Redesigning a minibinder against a cotton phosphotransfer protein

Our target was a histidine-containing phosphotransfer protein from Gossypium, the cotton genus. The sequence used, which may represent a single domain, was: MVGRTEHFVQLINTYCLDVESILAQLASSIDLPEVDFSKLAALAAEVTERSSRIGAEHVRLACVDLMQACEQMQKQKYETFLNALFH

The binding site was mostly helical, and facing it was a minibinder of 63 residues that began as: NAKEEAKERIKRLKRRLSKSGSSPARPLVEIAEKRLEKAEGSKSFIRLVLVDDLLSIAAALLQ

Predicted complex (target, then binder):
Amino acid sequence: MVGRTEHFVQLINTYCLDVESILAQLASSIDLPEVDFSKLAALAAEVTERSSRIGAEHVRLACVDLMQACEQMQKQKYETFLNALFH
Amino acid sequence: NAKEEAKERIKRLKRRLSKSGSSPARPLVEIAEKRLEKAEGSKSFIRLVLVDDLLSIAAALLQ
């Protein structure tokens, strides 16, 4: 019982750290002169997959929305959306 | 506002935890509370979304 709880807590802590790292990469990518929308979509897909595994539904949905915005290839739309995620 | 709503939700979950004894939801609420304290400044929106998800997972574990 204790071992399962410690494993679960470690899983959640690792998720939080990994997601924060990916979000930092997203933030730095939007600051570049030319936004690489394929890279943004790949980072959002990573967070989507990890969030689905632990049940973080609202983080997952936000990243799905970002992936859809990247598909439209609209820099201003991506910047507006990412700003909402971080501000 | 969302930060105050998250604090209130944490209080309610802590009351439920005091009645349930040992639960994996307890460390999850503690993680969410720590993350909520870090949700200051310009990066607070996504951190609040994460806190809300952690609290929802904790609530599900208490059912």

One side of the site ran from target T5 to I30, with hydrophobic residues such as F8, V9, I12 and L23 and the acidic E20. On the other side, a loop at target A56 led into a helix beginning with E57, H58 and V59. The binder met this surface with its second and third helices.

Each mutant was made from, and compared with, the best design so far, which I'll call the working design. All the structures and outcomes I'll describe were computed by predicting the complex and scoring its interface, and none was confirmed by experiment.

The first mutant, R47→Y in the binder's third helix, was predicted to boost binding greatly. The arginine had formed a salt bridge with target E20. The tyrosine both hydrogen-bonded to that glutamate and lay against it, while binder K38 took over the salt bridge. Packing shifted elsewhere too, with binder P24 reaching target T5. Plausibly, a ring alongside E20 and a separate positive charge served better than the arginine had. This became the working design.

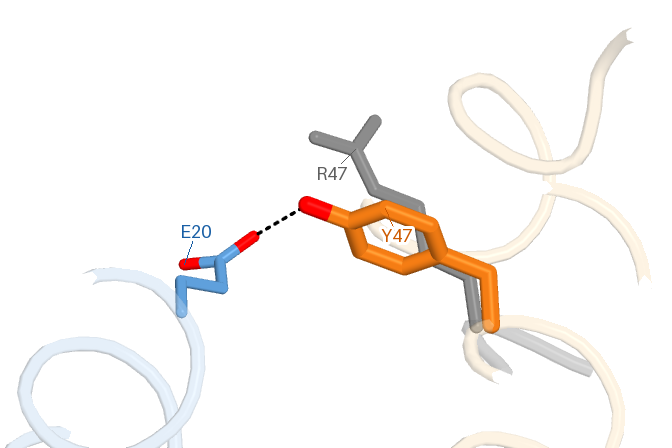
Binder R47→Y beside target E20, with the old side chain in gray, the new one in orange and target residues in blue. Each close-up shows one of several predicted models, with close polar atoms joined by dashes; the description keeps to bonds found in a majority of the models.

L50→M, in the same helix, scored about level with the working design. Leucine had touched target C16 and V59, and methionine kept both while extending to V19. The added reach brought no evident benefit, so leucine stayed.

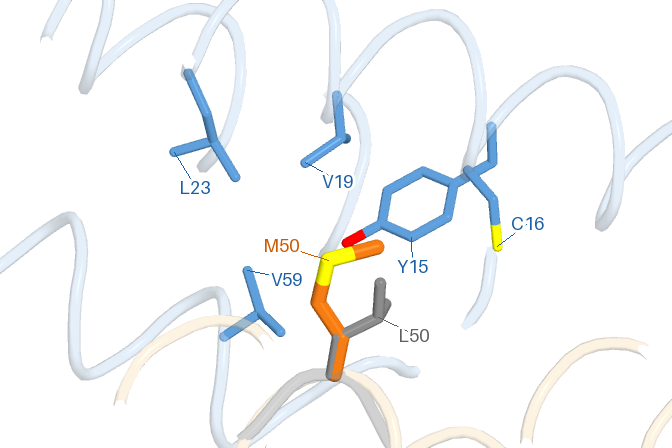
Binder L50→M among target Y15, C16, V19, L23 and V59.

With D53→E, a turn farther along, predicted affinity fell. The aspartate had hydrogen-bonded to the backbone of target E57, H58 and V59, a natural place for a carboxylate because backbone NH groups lie exposed at the start of a helix. Glutamate kept those bonds but lost a separate one to H58, and the salt bridge from binder K38 to target E20 disappeared. The longer side chain may have nudged the binder out of position. Aspartate was retained.

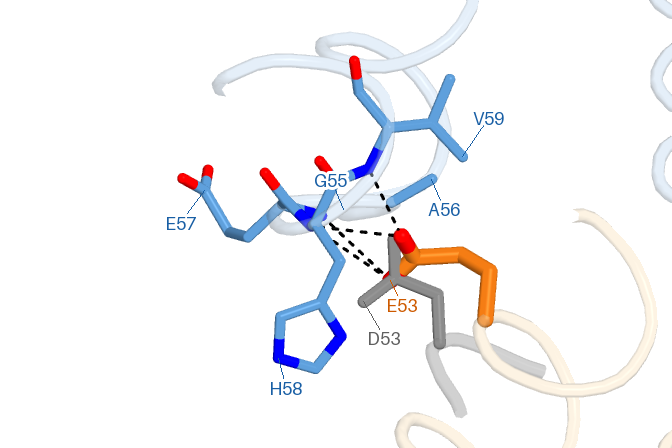
Binder D53→E with target G55, A56, E57, H58 and V59.

The pair P27→Q + K43→L scored above the working design. In the binder's second helix, glutamine preserved the proline's contact with target V9 and added a hydrogen bond to target E6. At binder position 43, in a loop, neither lysine nor leucine touched the target consistently. The new bond was a tempting explanation, but neither replacement was tested alone. Both were carried forward.

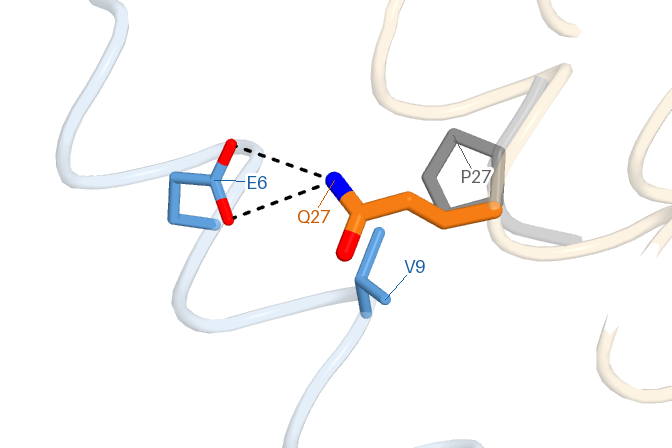
Binder P27→Q beside target E6 and V9.

I31→M, in the second helix, left predicted affinity essentially unchanged. Isoleucine had rested against target N13, whereas methionine spread across V9, I12 and N13. Once again a methionine touched more of the target without a clear gain, and this mutant was set aside.

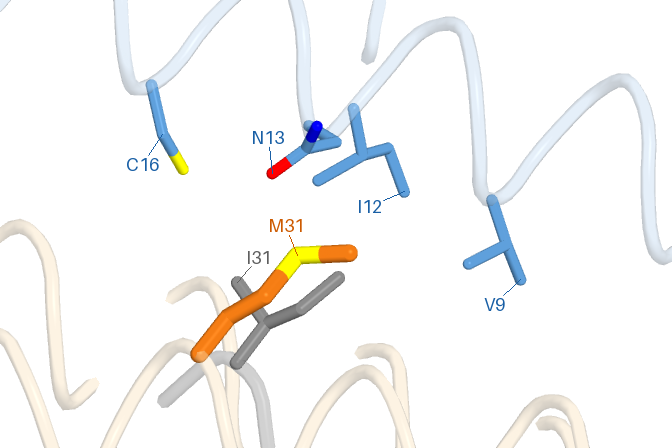
Binder I31→M with target V9, I12, N13 and C16.

Next, K38→Q + F45→Y was predicted to diminish binding. The neutral glutamine in the second helix only grazed target E20, so the salt bridge was gone, and binder Y47 lost its hydrogen bond to E20 as well. In the third helix, tyrosine gave up the phenylalanine's faint contact with target A62. The missing charge seemed the likelier cause, although the pair could not prove it. Neither replacement was kept.

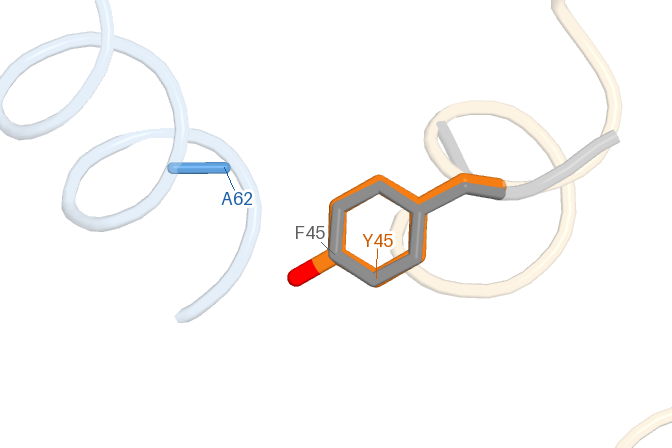
Binder F45→Y near target A62.

Y47→N scored far below the working design. The small amide made no lasting contact with the target, losing both the tyrosine's packing and its hydrogen bond at target E20. Being able to hydrogen-bond was apparently of little use without the reach and broad surface of the ring. Tyrosine stayed.

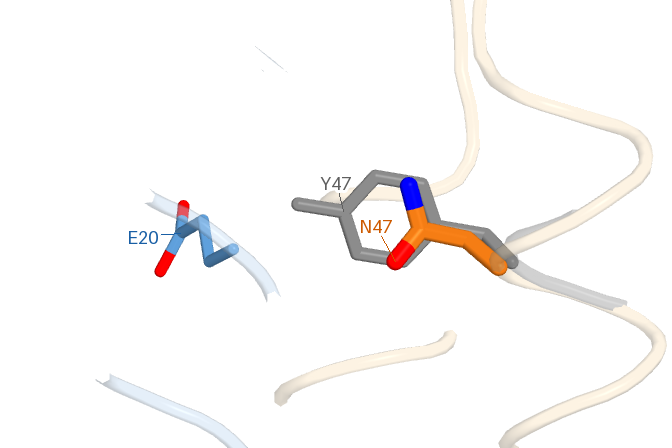
Binder Y47→N near target E20.

For K14→Q + P24→T + I31→M, predicted affinity fell. Binder position 14, in the first helix, had no stable target contact before or after. In the second helix, threonine traded the proline's contact with target T5 for F8 and V9, methionine again spanned target V9, I12 and N13, and binder Q27 lost its bond to target E6. Since I31→M alone had been neutral, losing the rigid proline was a reasonable suspect, though an unproven one. The mutant was dropped.

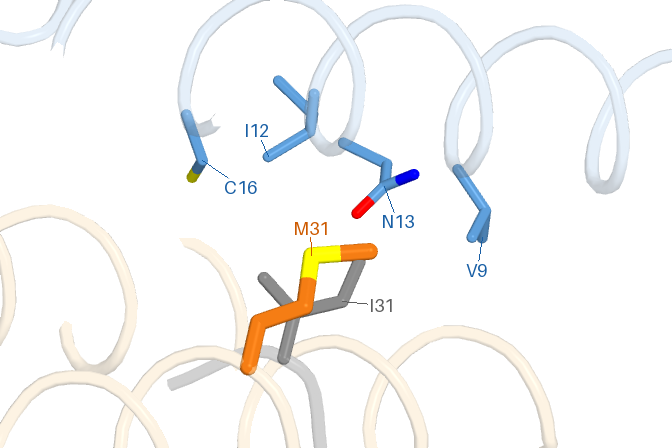
Binder I31→M, one replacement in this triple mutant, with target V9, I12, N13 and C16.

For I31→M + V49→A + S56→D, predicted affinity rose. Methionine this time touched only target N13, as isoleucine had. In the third helix, alanine kept the valine's contacts with target H58 and V59, and aspartate made a hydrogen bond to H58 where serine had made no regular contact. Binder L43 settled against target L23 and L26, and binder F45 against target A62. Meanwhile binder Y47 lost its hydrogen bond to target E20, and binder D53 kept its backbone bonds but lost the separate one to target H58. A smaller side chain may have let the helix sit differently while the new carboxylate engaged the histidine, but the credit belonged to the combination. All three replacements entered the working design.

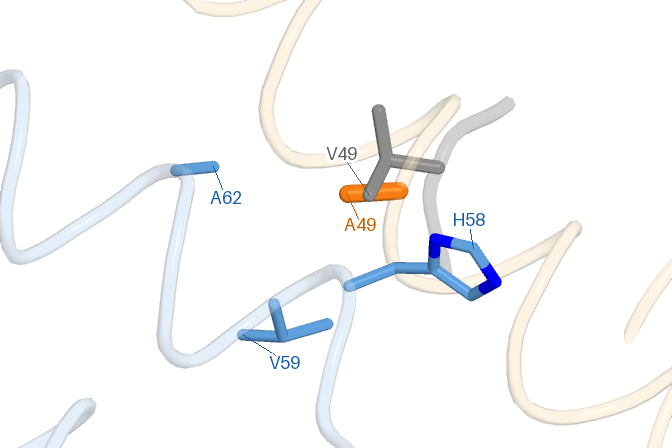
Binder V49→A with target H58, V59 and A62.

D52→N, also in the third helix, made no appreciable difference to predicted binding. Acid and amide both leaned on target H58, suggesting that the negative charge mattered little at this position. The working design kept its aspartate.

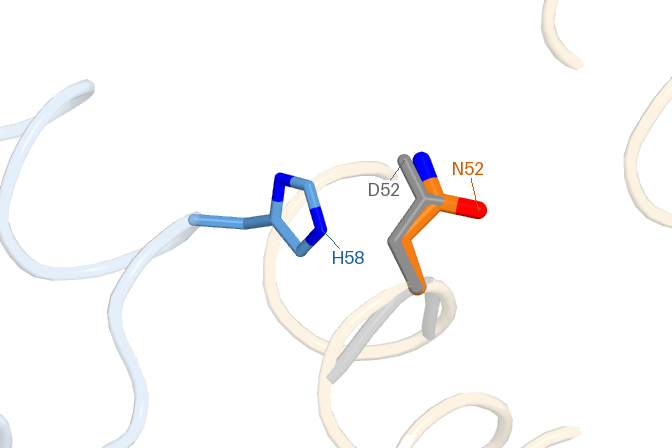
Binder D52→N beside target H58.

The mutant F45→L scored about the same as the working design. Leucine let go of target A62, while binder Y47 regained its hydrogen bond to target E20. Either the phenylalanine's contact was worth little or the changes offset each other. Phenylalanine remained.

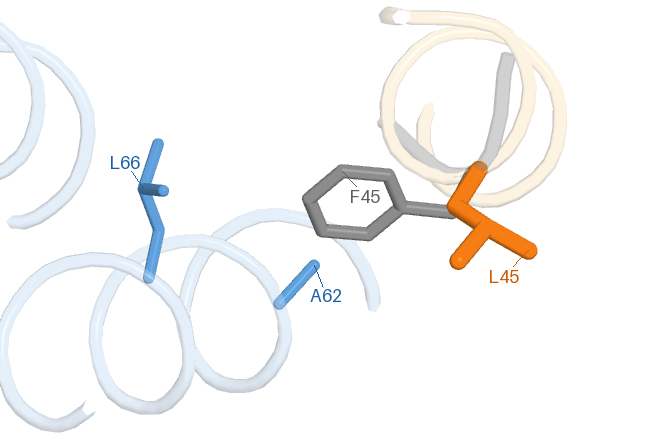
Binder F45→L near target A62 and L66.

M31→I + L50→I + D53→L was predicted to diminish binding sharply. The isoleucines preserved their predecessors' contacts with target N13 and V59, and binder I31 added target C16. Leucine at binder position 53 still touched target A56, but its side chain could not hydrogen-bond to the backbone of E57, H58 and V59. Binder D52 and D56 also came away from target H58. The loss of this polar cluster probably drove the result, though the three replacements were not separated. None was kept.

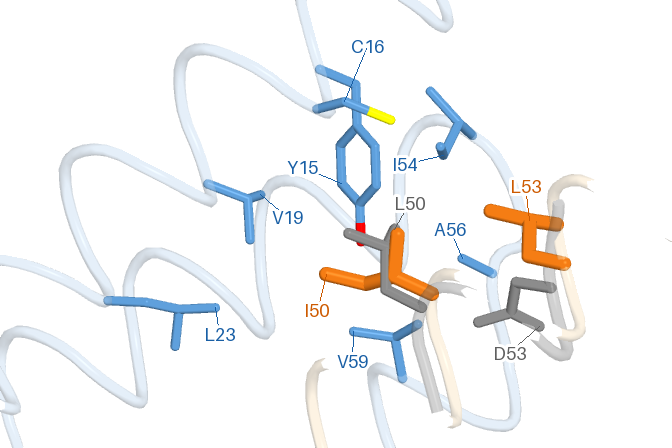
Binder D53→L + L50→I with target residues including C16, V19, A56 and V59.

With S42→L, in the binder's loop, predicted affinity held steady. Leucine packed against target I30, which serine had only brushed, but neighbouring binder L43 lost target L23 and L26. One hydrophobic contact seemed to come at the expense of others, and serine stayed.

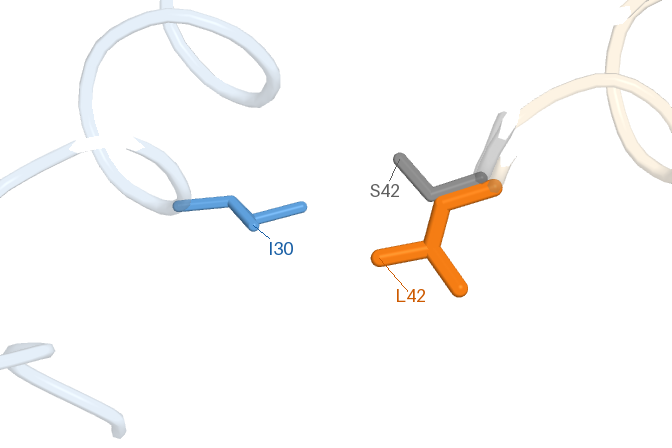
Binder S42→L beside target I30.

L54→S, in the third helix, scored below the working design. Leucine had covered target C16, and the small, polar serine scarcely reached it. Binder L50 moved onto C16 and other packing appeared nearby, but apparently this could not make up for the missing hydrophobic bulk. Leucine was retained.

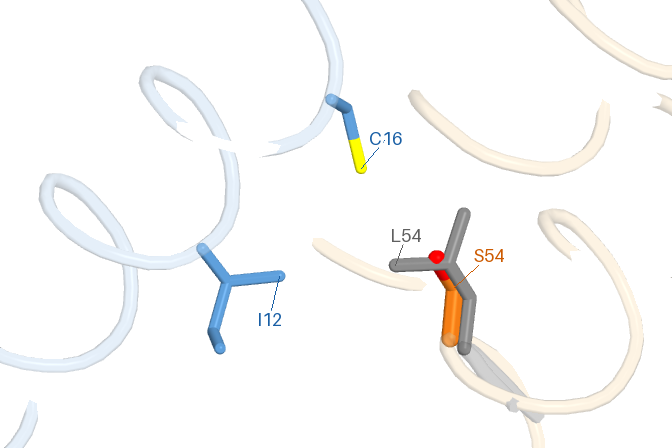
Binder L54→S with target I12 and C16.

With D53→R, predicted affinity fell steeply. Like leucine before it, arginine kept only the contact with target A56. The backbone hydrogen bonds vanished, and binder D52 and D56 again lost target H58. This time the effect belonged to a single replacement. A long, positive side chain presumably made a poor partner for the NH groups at the start of a helix, and aspartate stayed.

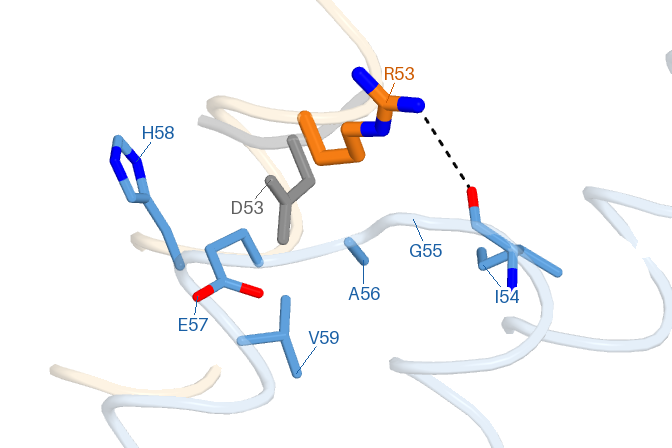
Binder D53→R with the target stretch from I54 to V59.

P24→Y + D52→E scored on a par with the working design. Where proline had touched target T5, tyrosine lay across V2, T5, E6 and V9, and glutamate rested on target H58 as aspartate had. The contacts did not explain why the broader coverage brought no gain. Neither replacement was adopted.

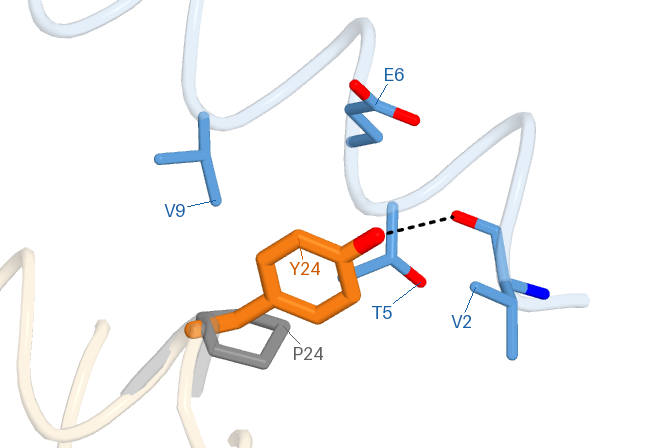
Binder P24→Y with target V2, T5, E6 and V9.

The best design overall therefore carried P27→Q + I31→M + K43→L + R47→Y + V49→A + S56→D. It scored far above the starting design, and its interface was predicted with confidence. Its sequence was: NAKEEAKERIKRLKRRLSKSGSSPARQLVEMAEKRLEKAEGSLSFIYLALVDDLLDIAAALLQ

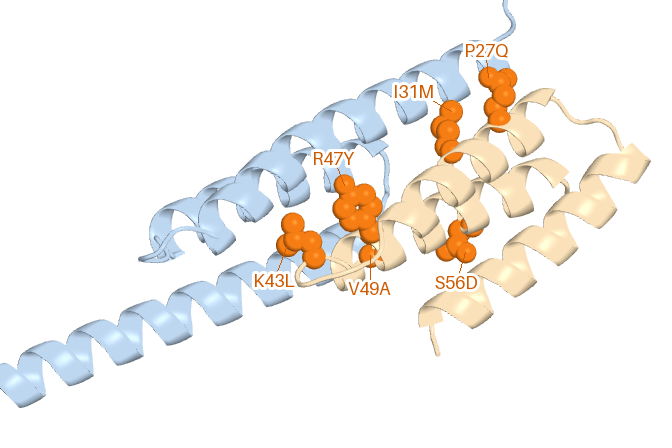
The whole final complex, with the target in pale blue, the binder in pale orange and the side chains that differ from the start as orange spheres.

So what did this target want from a binder? The predictions favored a short carboxylate at binder position 53, bonded to the backbone of target E57, H58 and V59. They also favored tyrosine at binder position 47, lying against target E20 and L23, with binder K38 and R35 supplying salt bridges to E20. The ring's packing probably mattered more than its hydrogen bond, which the final design lacked. Over target C16, they preferred a hydrophobic leucine at binder position 54.

Other preferences emerged only in groups. Binder Q27 on target V9 came with L43, which ended up on target L23, L26 and A27. Likewise, a small A49 and a hydrogen-bonding D56 in the binder, both beside target H58, came with binder M31.

The predictions argued against lengthening binder D53 or making it hydrophobic or positive, against small polar residues at binder positions 47 and 54, and, less certainly, against neutralizing binder K38. Longer or larger side chains at binder positions 24, 31, 42 and 50 could touch more of the target, but extra contact alone was not enough to boost predicted binding.